Designing a minibinder against shikimate kinase

The target was shikimate kinase from Bacteroidales.

Target sequence: MKIFLVGYMLCGKSTIGRKLAKKLGYDFSDTDKMIENKYHLSVEKIFEQYGEQTFRILEKEILKEIKSLDNIVIATGGGLPCFGNNMNALKQMGRTIYLKMSPKSIIARHKISKRPRPLLKGKDDEQLLDFVTKSLEEREFFYQQADIIIRSESIDIAEIIAKI

Starting binder sequence: QLYKFLLEFLDEEILKSVKKVAKTIKEKGIKNVDDFLYELKKLDEDAYAFFIDDDDDFDKEAILEFFIELGKQ

All structures and binding effects described here were computed, and only experiments could confirm them.

Round 1 tried D57P in a binder loop, where Asp57 lay against the target's Lys114 and shared a backbone hydrogen bond with it. With D57P, predicted binding weakened greatly, and the swap was dropped. Proline kept those contacts and reached the target's Arg115, while binder Phe51 met target Ile112. However, the neighboring binder residue Asp56 lost its hold on the target's Leu10 and Ser113. Proline may have distorted the loop, besides removing a negative charge near basic side chains.

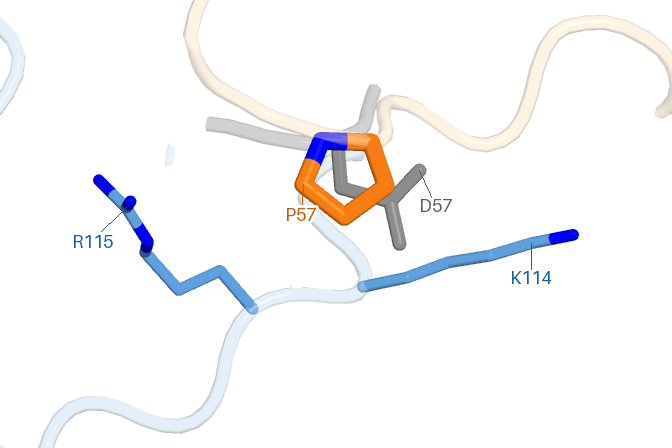
D57P beside target Lys114 and Arg115, with the old side chain gray, the new one orange and target residues blue. Throughout, dashed lines are the polar contacts of just the one model drawn; some don't hold up in repeat predictions, and the text doesn't count them.

Round 2 combined I14Q, A49D and G71A. Ile14 rested on the target's Glu153, the backbone of Ala49 hydrogen-bonded to its Arg109, and Gly71 made no lasting contact. With these swaps, the modelled association seemed to hold, and the starting design was retained. Asp49 kept the backbone bond and touched target Thr15, and both it and binder Glu45 formed salt bridges with target Lys19. Gln14 only grazed the target, so gains and losses may have cancelled.

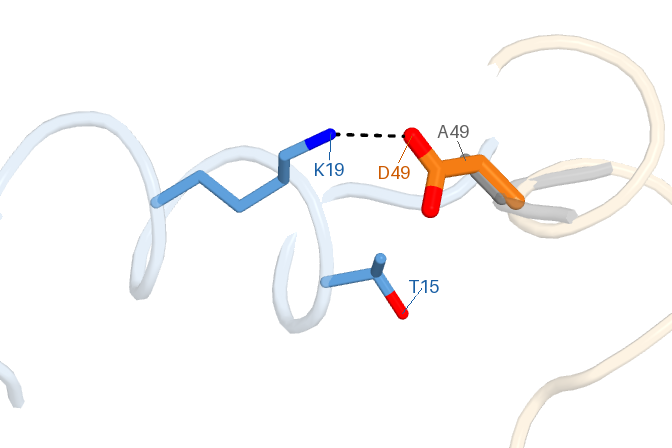
A49D with target Thr15 and Lys19.

Round 3 made F51L in the binder's fourth helix, where Phe51 only brushed the target's Arg109 and Ile112. Introduced into this binder, F51L was a predicted setback for binding and was discarded. Leucine brushed the same residues, but binder Ile14 left target Glu153 and binder Ala49 lost its bond to target Arg109. The aromatic ring may have helped position other parts of the binder.

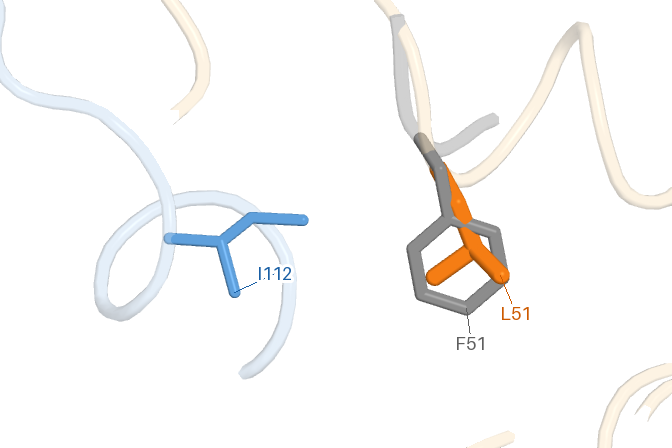
F51L with target Ile112.

Round 4 tested I14H in the second helix, replacing the isoleucine that rested on the target's Glu153. With this swap made, binding was predicted to be poorer, so isoleucine stayed. Histidine still lay against that glutamate and added a hydrogen bond to its backbone. These contacts did not explain the decline.

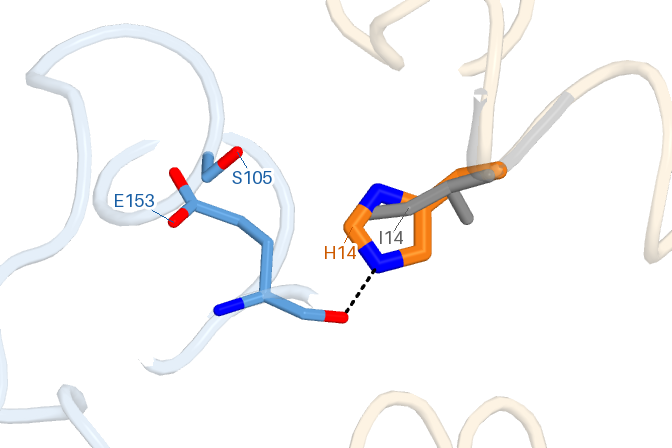
I14H with target Ser105 and Glu153.

Round 5 applied D57M to the loop aspartate that paired with the backbone of the target's Lys114. For this binder, D57M was computed to hinder binding and was not kept. Like proline, methionine preserved the original contacts and added one with target Arg115. Both swaps removed an acid beside positive target residues, suggesting that the charge mattered even without a salt bridge.

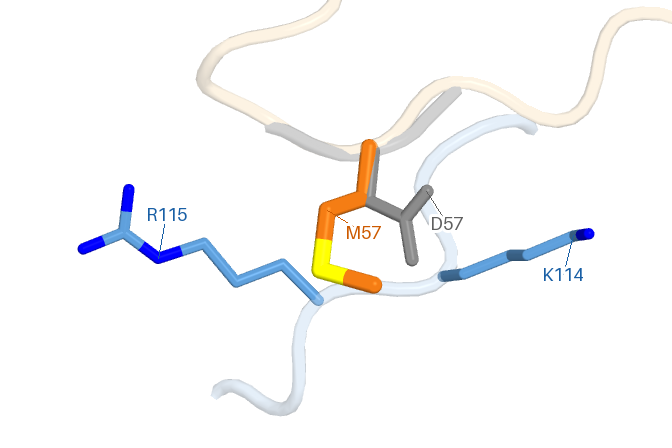
D57M with target Lys114 and Arg115.

Round 6 made F5E in the first helix, where Phe5 lay against the target's Ile107, Lys111 and Asp125. With F5E, predicted binding improved, and this became the best design so far. Glu5 stayed against target Lys111 and formed a salt bridge with it, while binder Phe9 gained contact with target Ala108 and Lys111. These gains probably outweighed the repulsion from having binder Glu5 and Glu8 near target Asp125.

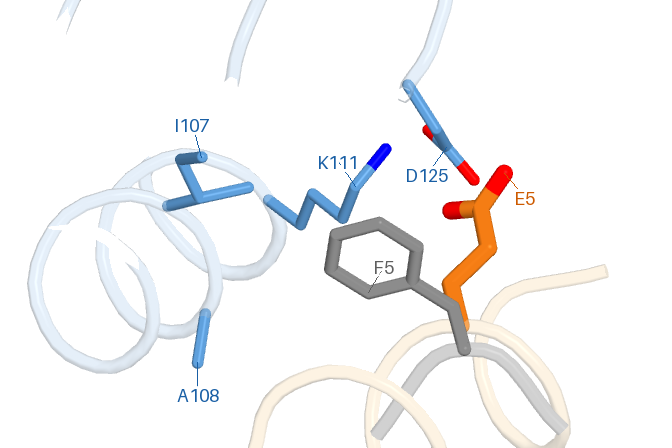
F5E with target Ile107, Ala108, Lys111 and Asp125.

Round 7 combined the reversal E5F with D56V and F58L. Glu5 paired with the target's Lys111. Asp56 touched target Leu10, bonded to Ser113 through the backbone and formed salt bridges with Arg115 and Arg117, while Phe58 nestled among target Leu10, Arg109, Ile112 and Ser113. With these swaps, the modelled association seemed to deteriorate sharply, and none was kept. The salt bridges at binder positions 5 and 56 vanished, and Leu58 fell short of target Leu10. Lost charge pairing and looser packing probably both contributed, but their shares could not be separated.

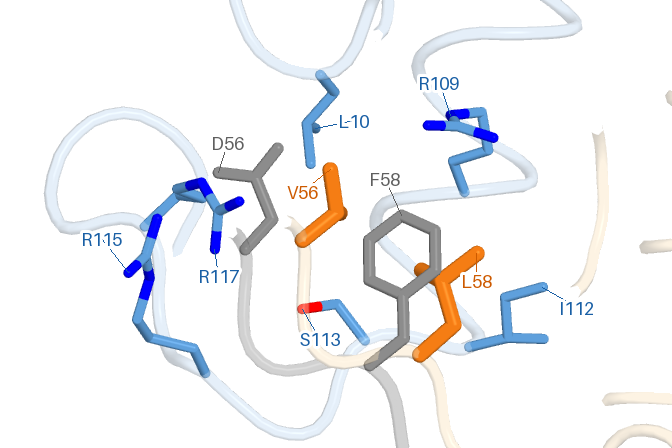
D56V and F58L with target Leu10, Arg109, Ile112, Ser113, Arg115 and Arg117.

Round 8 tried E8D, D55Y and F58Q. Glu8 sat near the target's Asp125, Asp55 touched its Ser14 and paired with its Arg18, and Phe58 lay in the patch around its Leu10 and Ile112. Introduced together, the swaps were a large predicted setback and were discarded. Asp8 remained near the same negative charge. Tyr55 contacted target Thr15 and Arg109 instead, leaving target Arg18 to binder Asp56, and Gln58 only skimmed the surface. A polar amide was probably a poor substitute for the phenyl ring, although no swap was isolated.

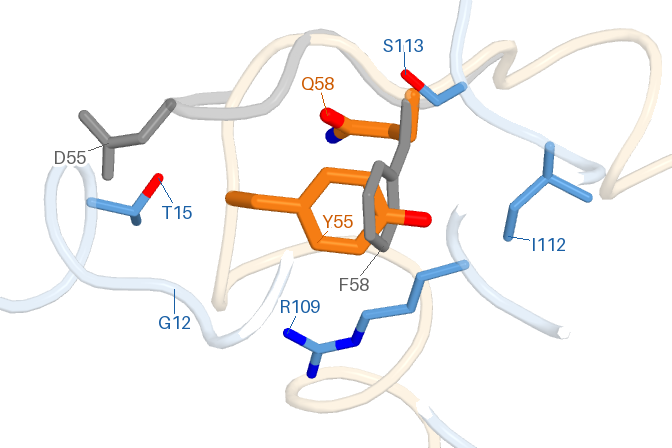
D55Y and F58Q, with the old binder laid onto the new pose, near target Gly12, Thr15, Arg109, Ile112 and Ser113.

Round 9 made F50N in the fourth helix. Phe50 pressed against the target's Met101, Ser105, Arg109 and Glu153, and its backbone bonded to that arginine. With this swap made, binding was expected to be far poorer, so phenylalanine stayed. The variant could not be placed reliably on the target, leaving its contacts unknown. Small, polar asparagine presumably could not fill the space that the ring had occupied.

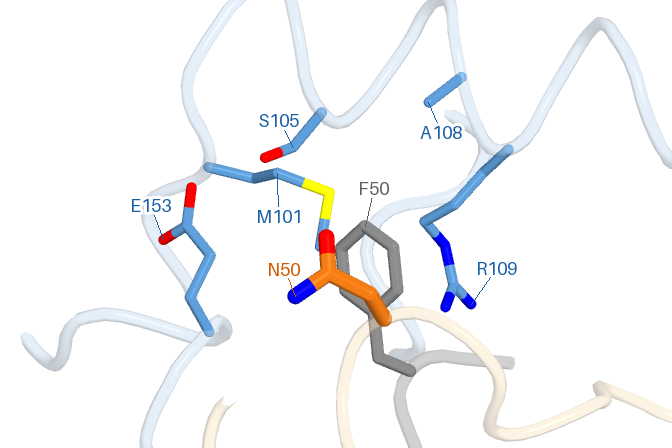
F50N with target Met101, Ser105, Ala108, Arg109 and Glu153.

Round 10 combined F9K, D56E and F58W. Phe9 covered the target's Lys104, Ile107, Ala108, Lys111 and Asp125, Asp56 paired with its Arg115 and Arg117, and Phe58 sat by its Leu10 and Ile112. For this binder, the set was predicted to hinder binding severely and was dropped. No dependable bound arrangement emerged. A lysine among target lysines, a longer acid and a bulkier ring could each have spoiled the fit.

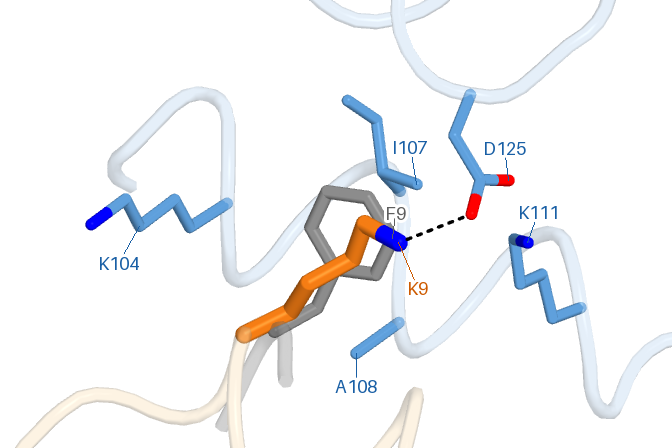
F9K with target Lys104, Ile107, Ala108, Lys111 and Asp125.

Round 11 tested E13D in the second helix, where Glu13 formed a salt bridge with the target's Arg151. With E13D, predicted binding held steady, and the best design so far kept its glutamate. Aspartate made the same bridge, suggesting that this pairing tolerated either length of acid.

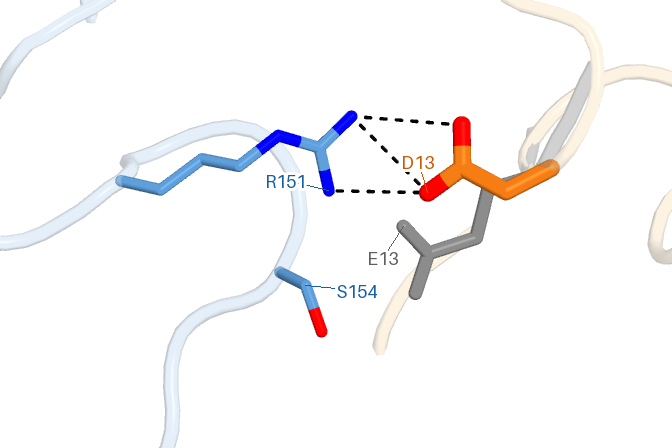
E13D with target Arg151 and Ser154.

Round 12 brought together D11P, A49D and I63V. Asp11, in a loop, paired with the target's Arg151 but lay near its like-charged Glu153. The backbone of Ala49 bonded to target Arg109, and Ile63 touched target Ile112. With these swaps, the modelled association seemed to improve, and all three joined Glu5 in the best design so far. Asp49 kept the backbone bond and, with binder Glu45, bridged to target Lys19. Val63 preserved the contact with target Ile112. Pro11 gave up both the salt bridge and the repulsion, merely grazing target Ser102 and Ser105. The new bridges plausibly helped, but they had also appeared in round 2 without a net gain, so A49D could not take sole credit.

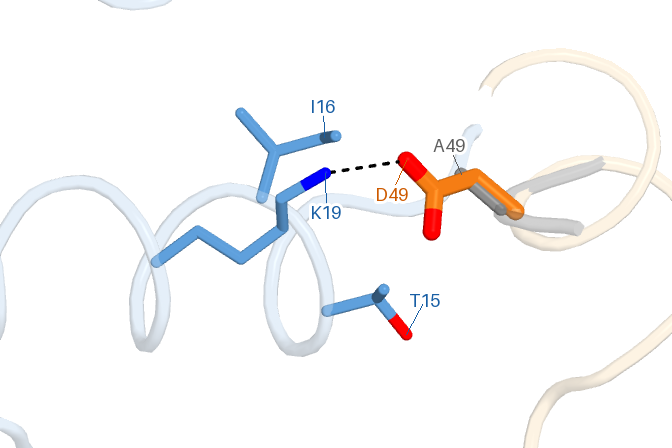
A49D with target Thr15, Ile16 and Lys19.

Round 13 tried L2M, T24E and D53G. Leu2 rested on the target's Lys111 and Ile112, Thr24 had no lasting contact, and Asp53 formed a salt bridge with target Arg109. Introduced into this binder, the swaps were a major computed setback and were rejected. Met2 scarcely reached the leucine's partners, and Glu24 stayed out of the interface. Gly53 lost the bridge, and binder Asp56 parted from target Leu10 and Arg115. Both the first helix and the acidic loop may have loosened.

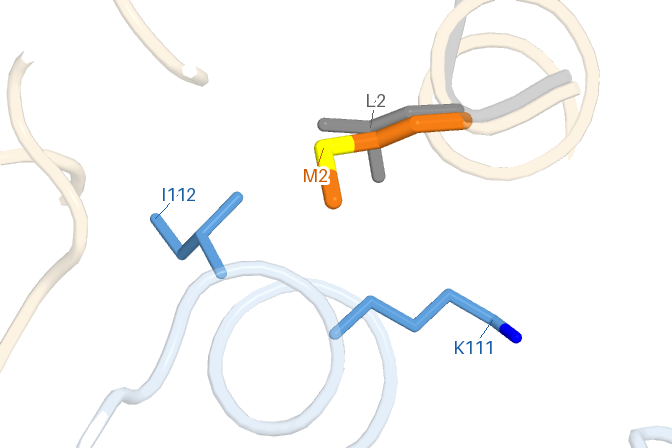
L2M with target Lys111 and Ile112.

Round 14 combined E13D, D57E and E65K. Glu13 paired with the target's Arg151, Asp57 lay along its Lys114, and Glu65 had no regular target partner. With these swaps made, binding was predicted to be comparable, and they were not carried forward. Asp13 retained the bridge, and Lys65 remained uninvolved. Glu57 kept the backbone bond while its side chain shifted to target Arg115. Its apparent tolerance, unlike proline or methionine, fitted a preference for negative charge here.

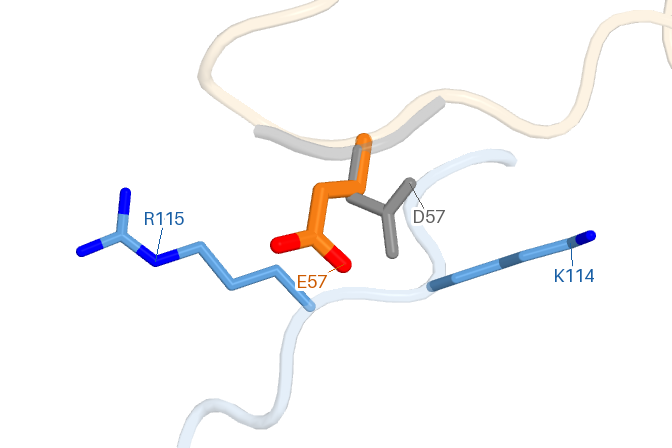
D57E with target Lys114 and Arg115.

Round 15 made E8P in the first helix, where Glu8 sat near the target's Asp125. For this binder, E8P was predicted to be roughly neutral and was not adopted. Pro8 only brushed target Lys104, and neither it nor binder Glu5 now put a charge near target Asp125. However, binder Leu2 left target Ile112 and binder Phe50 left target Met101. Proline often strains helices, and altered packing may have offset the reduced repulsion.

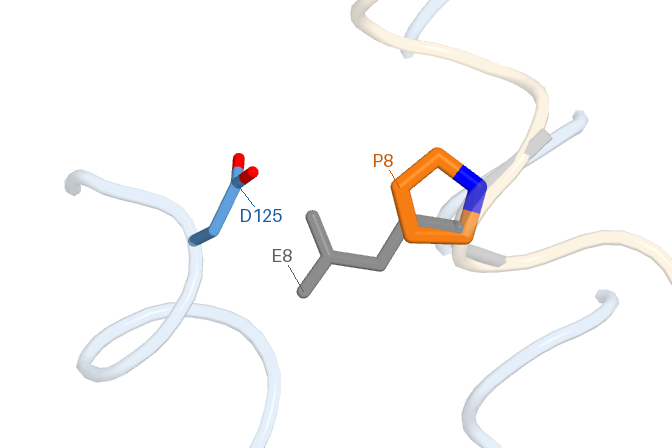
E8P with target Asp125.

Round 16 tested D53G alone, replacing the loop aspartate paired with the target's Arg109. With D53G, predicted binding weakened, so aspartate stayed. Glycine only grazed target Thr15. Despite some new contacts elsewhere, binder Asp55 slipped from target Ser14, and binder Asp56 from target Leu10 and Ser113. Losing the bridge and adding flexibility probably unsettled the loop. The decline was smaller than in round 13, suggesting that L2M, T24E or both had added to that loss.

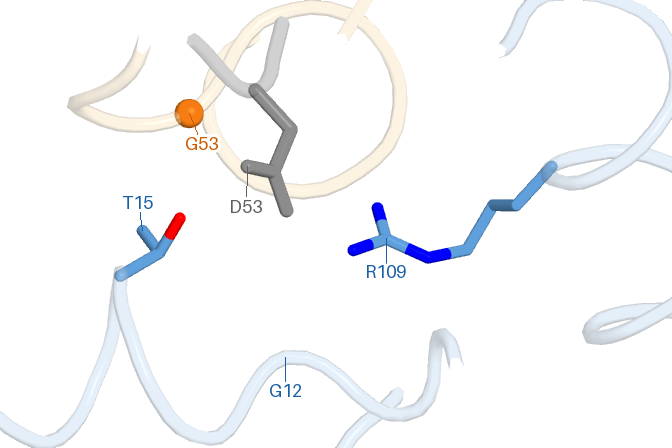
D53G with target Gly12, Thr15 and Arg109.

Round 17 introduced F9Y, D56Y and F58Y. Phe9 lay along the target helix bearing Ile107 and also reached target Asp125, Asp56 bridged to target Arg115 and Arg117, and Phe58 occupied the patch by target Leu10 and Ile112. With these swaps, the modelled association seemed to deteriorate greatly, and they were discarded. Tyr9 kept its contacts with the helix, but Tyr56 lost the salt bridges and Tyr58 made only glancing contact. The loop swaps were the likelier causes, since one removed a charge and the other added a hydroxyl where there may have been no room.

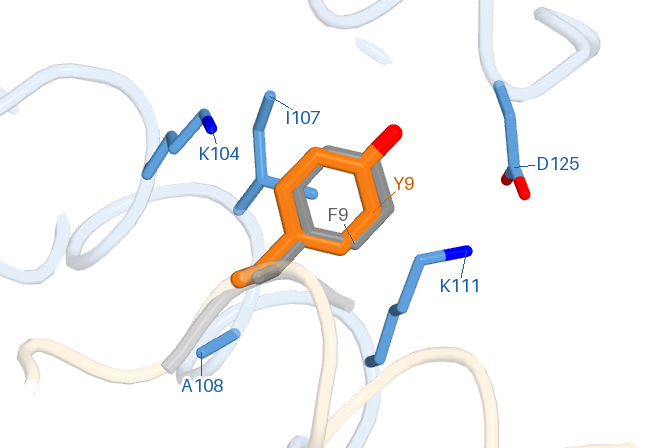
F9Y with target Lys104, Ile107, Ala108, Lys111 and Asp125.

The best design overall came from round 12 and carried F5E, D11P, A49D and I63V. It was predicted to bind far better than the start, and its interface was modelled with confidence.

Final binder sequence: QLYKELLEFLPEEILKSVKKVAKTIKEKGIKNVDDFLYELKKLDEDAYDFFIDDDDDFDKEAVLEFFIELGKQ

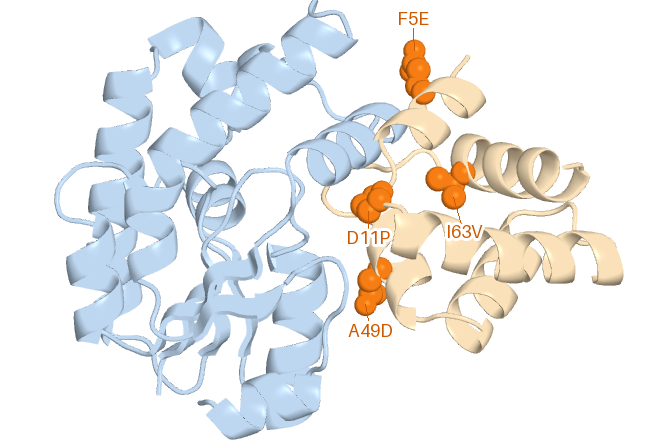
The whole final complex, with the target pale blue, the binder pale orange and side chains that differ from the start as orange spheres.

The predictions favored a binder that met this target's basic surface with acids. In the binder's acidic loop, Asp53 paired with target Arg109, Asp55 with target Arg18, and Asp56 with target Arg115 and Arg117, while position 57 appeared to accept either acid beside target Lys114. On the binder's helices, the favored arrangement placed Glu5 at target Lys111, either acid at position 13 by target Arg151, and Glu45 and Asp49 at target Lys19. Binder Asp46 and Asp59 supplied further hydrogen bonds but were never varied.

The predictions also favored phenylalanine at binder positions 50 and 58, around target Arg109, and at the supporting position 51, although position 58 was only changed alongside others. Binder Phe9, Leu2, Leu6 and Val63 completed the nonpolar cover over the target helix bearing Ile107 and Ile112. The changes to avoid, by these estimates, were removing charge from the acidic loop, putting proline or glycine in place of its acids, and trading the rings at positions 50 and 58 for smaller or more polar side chains.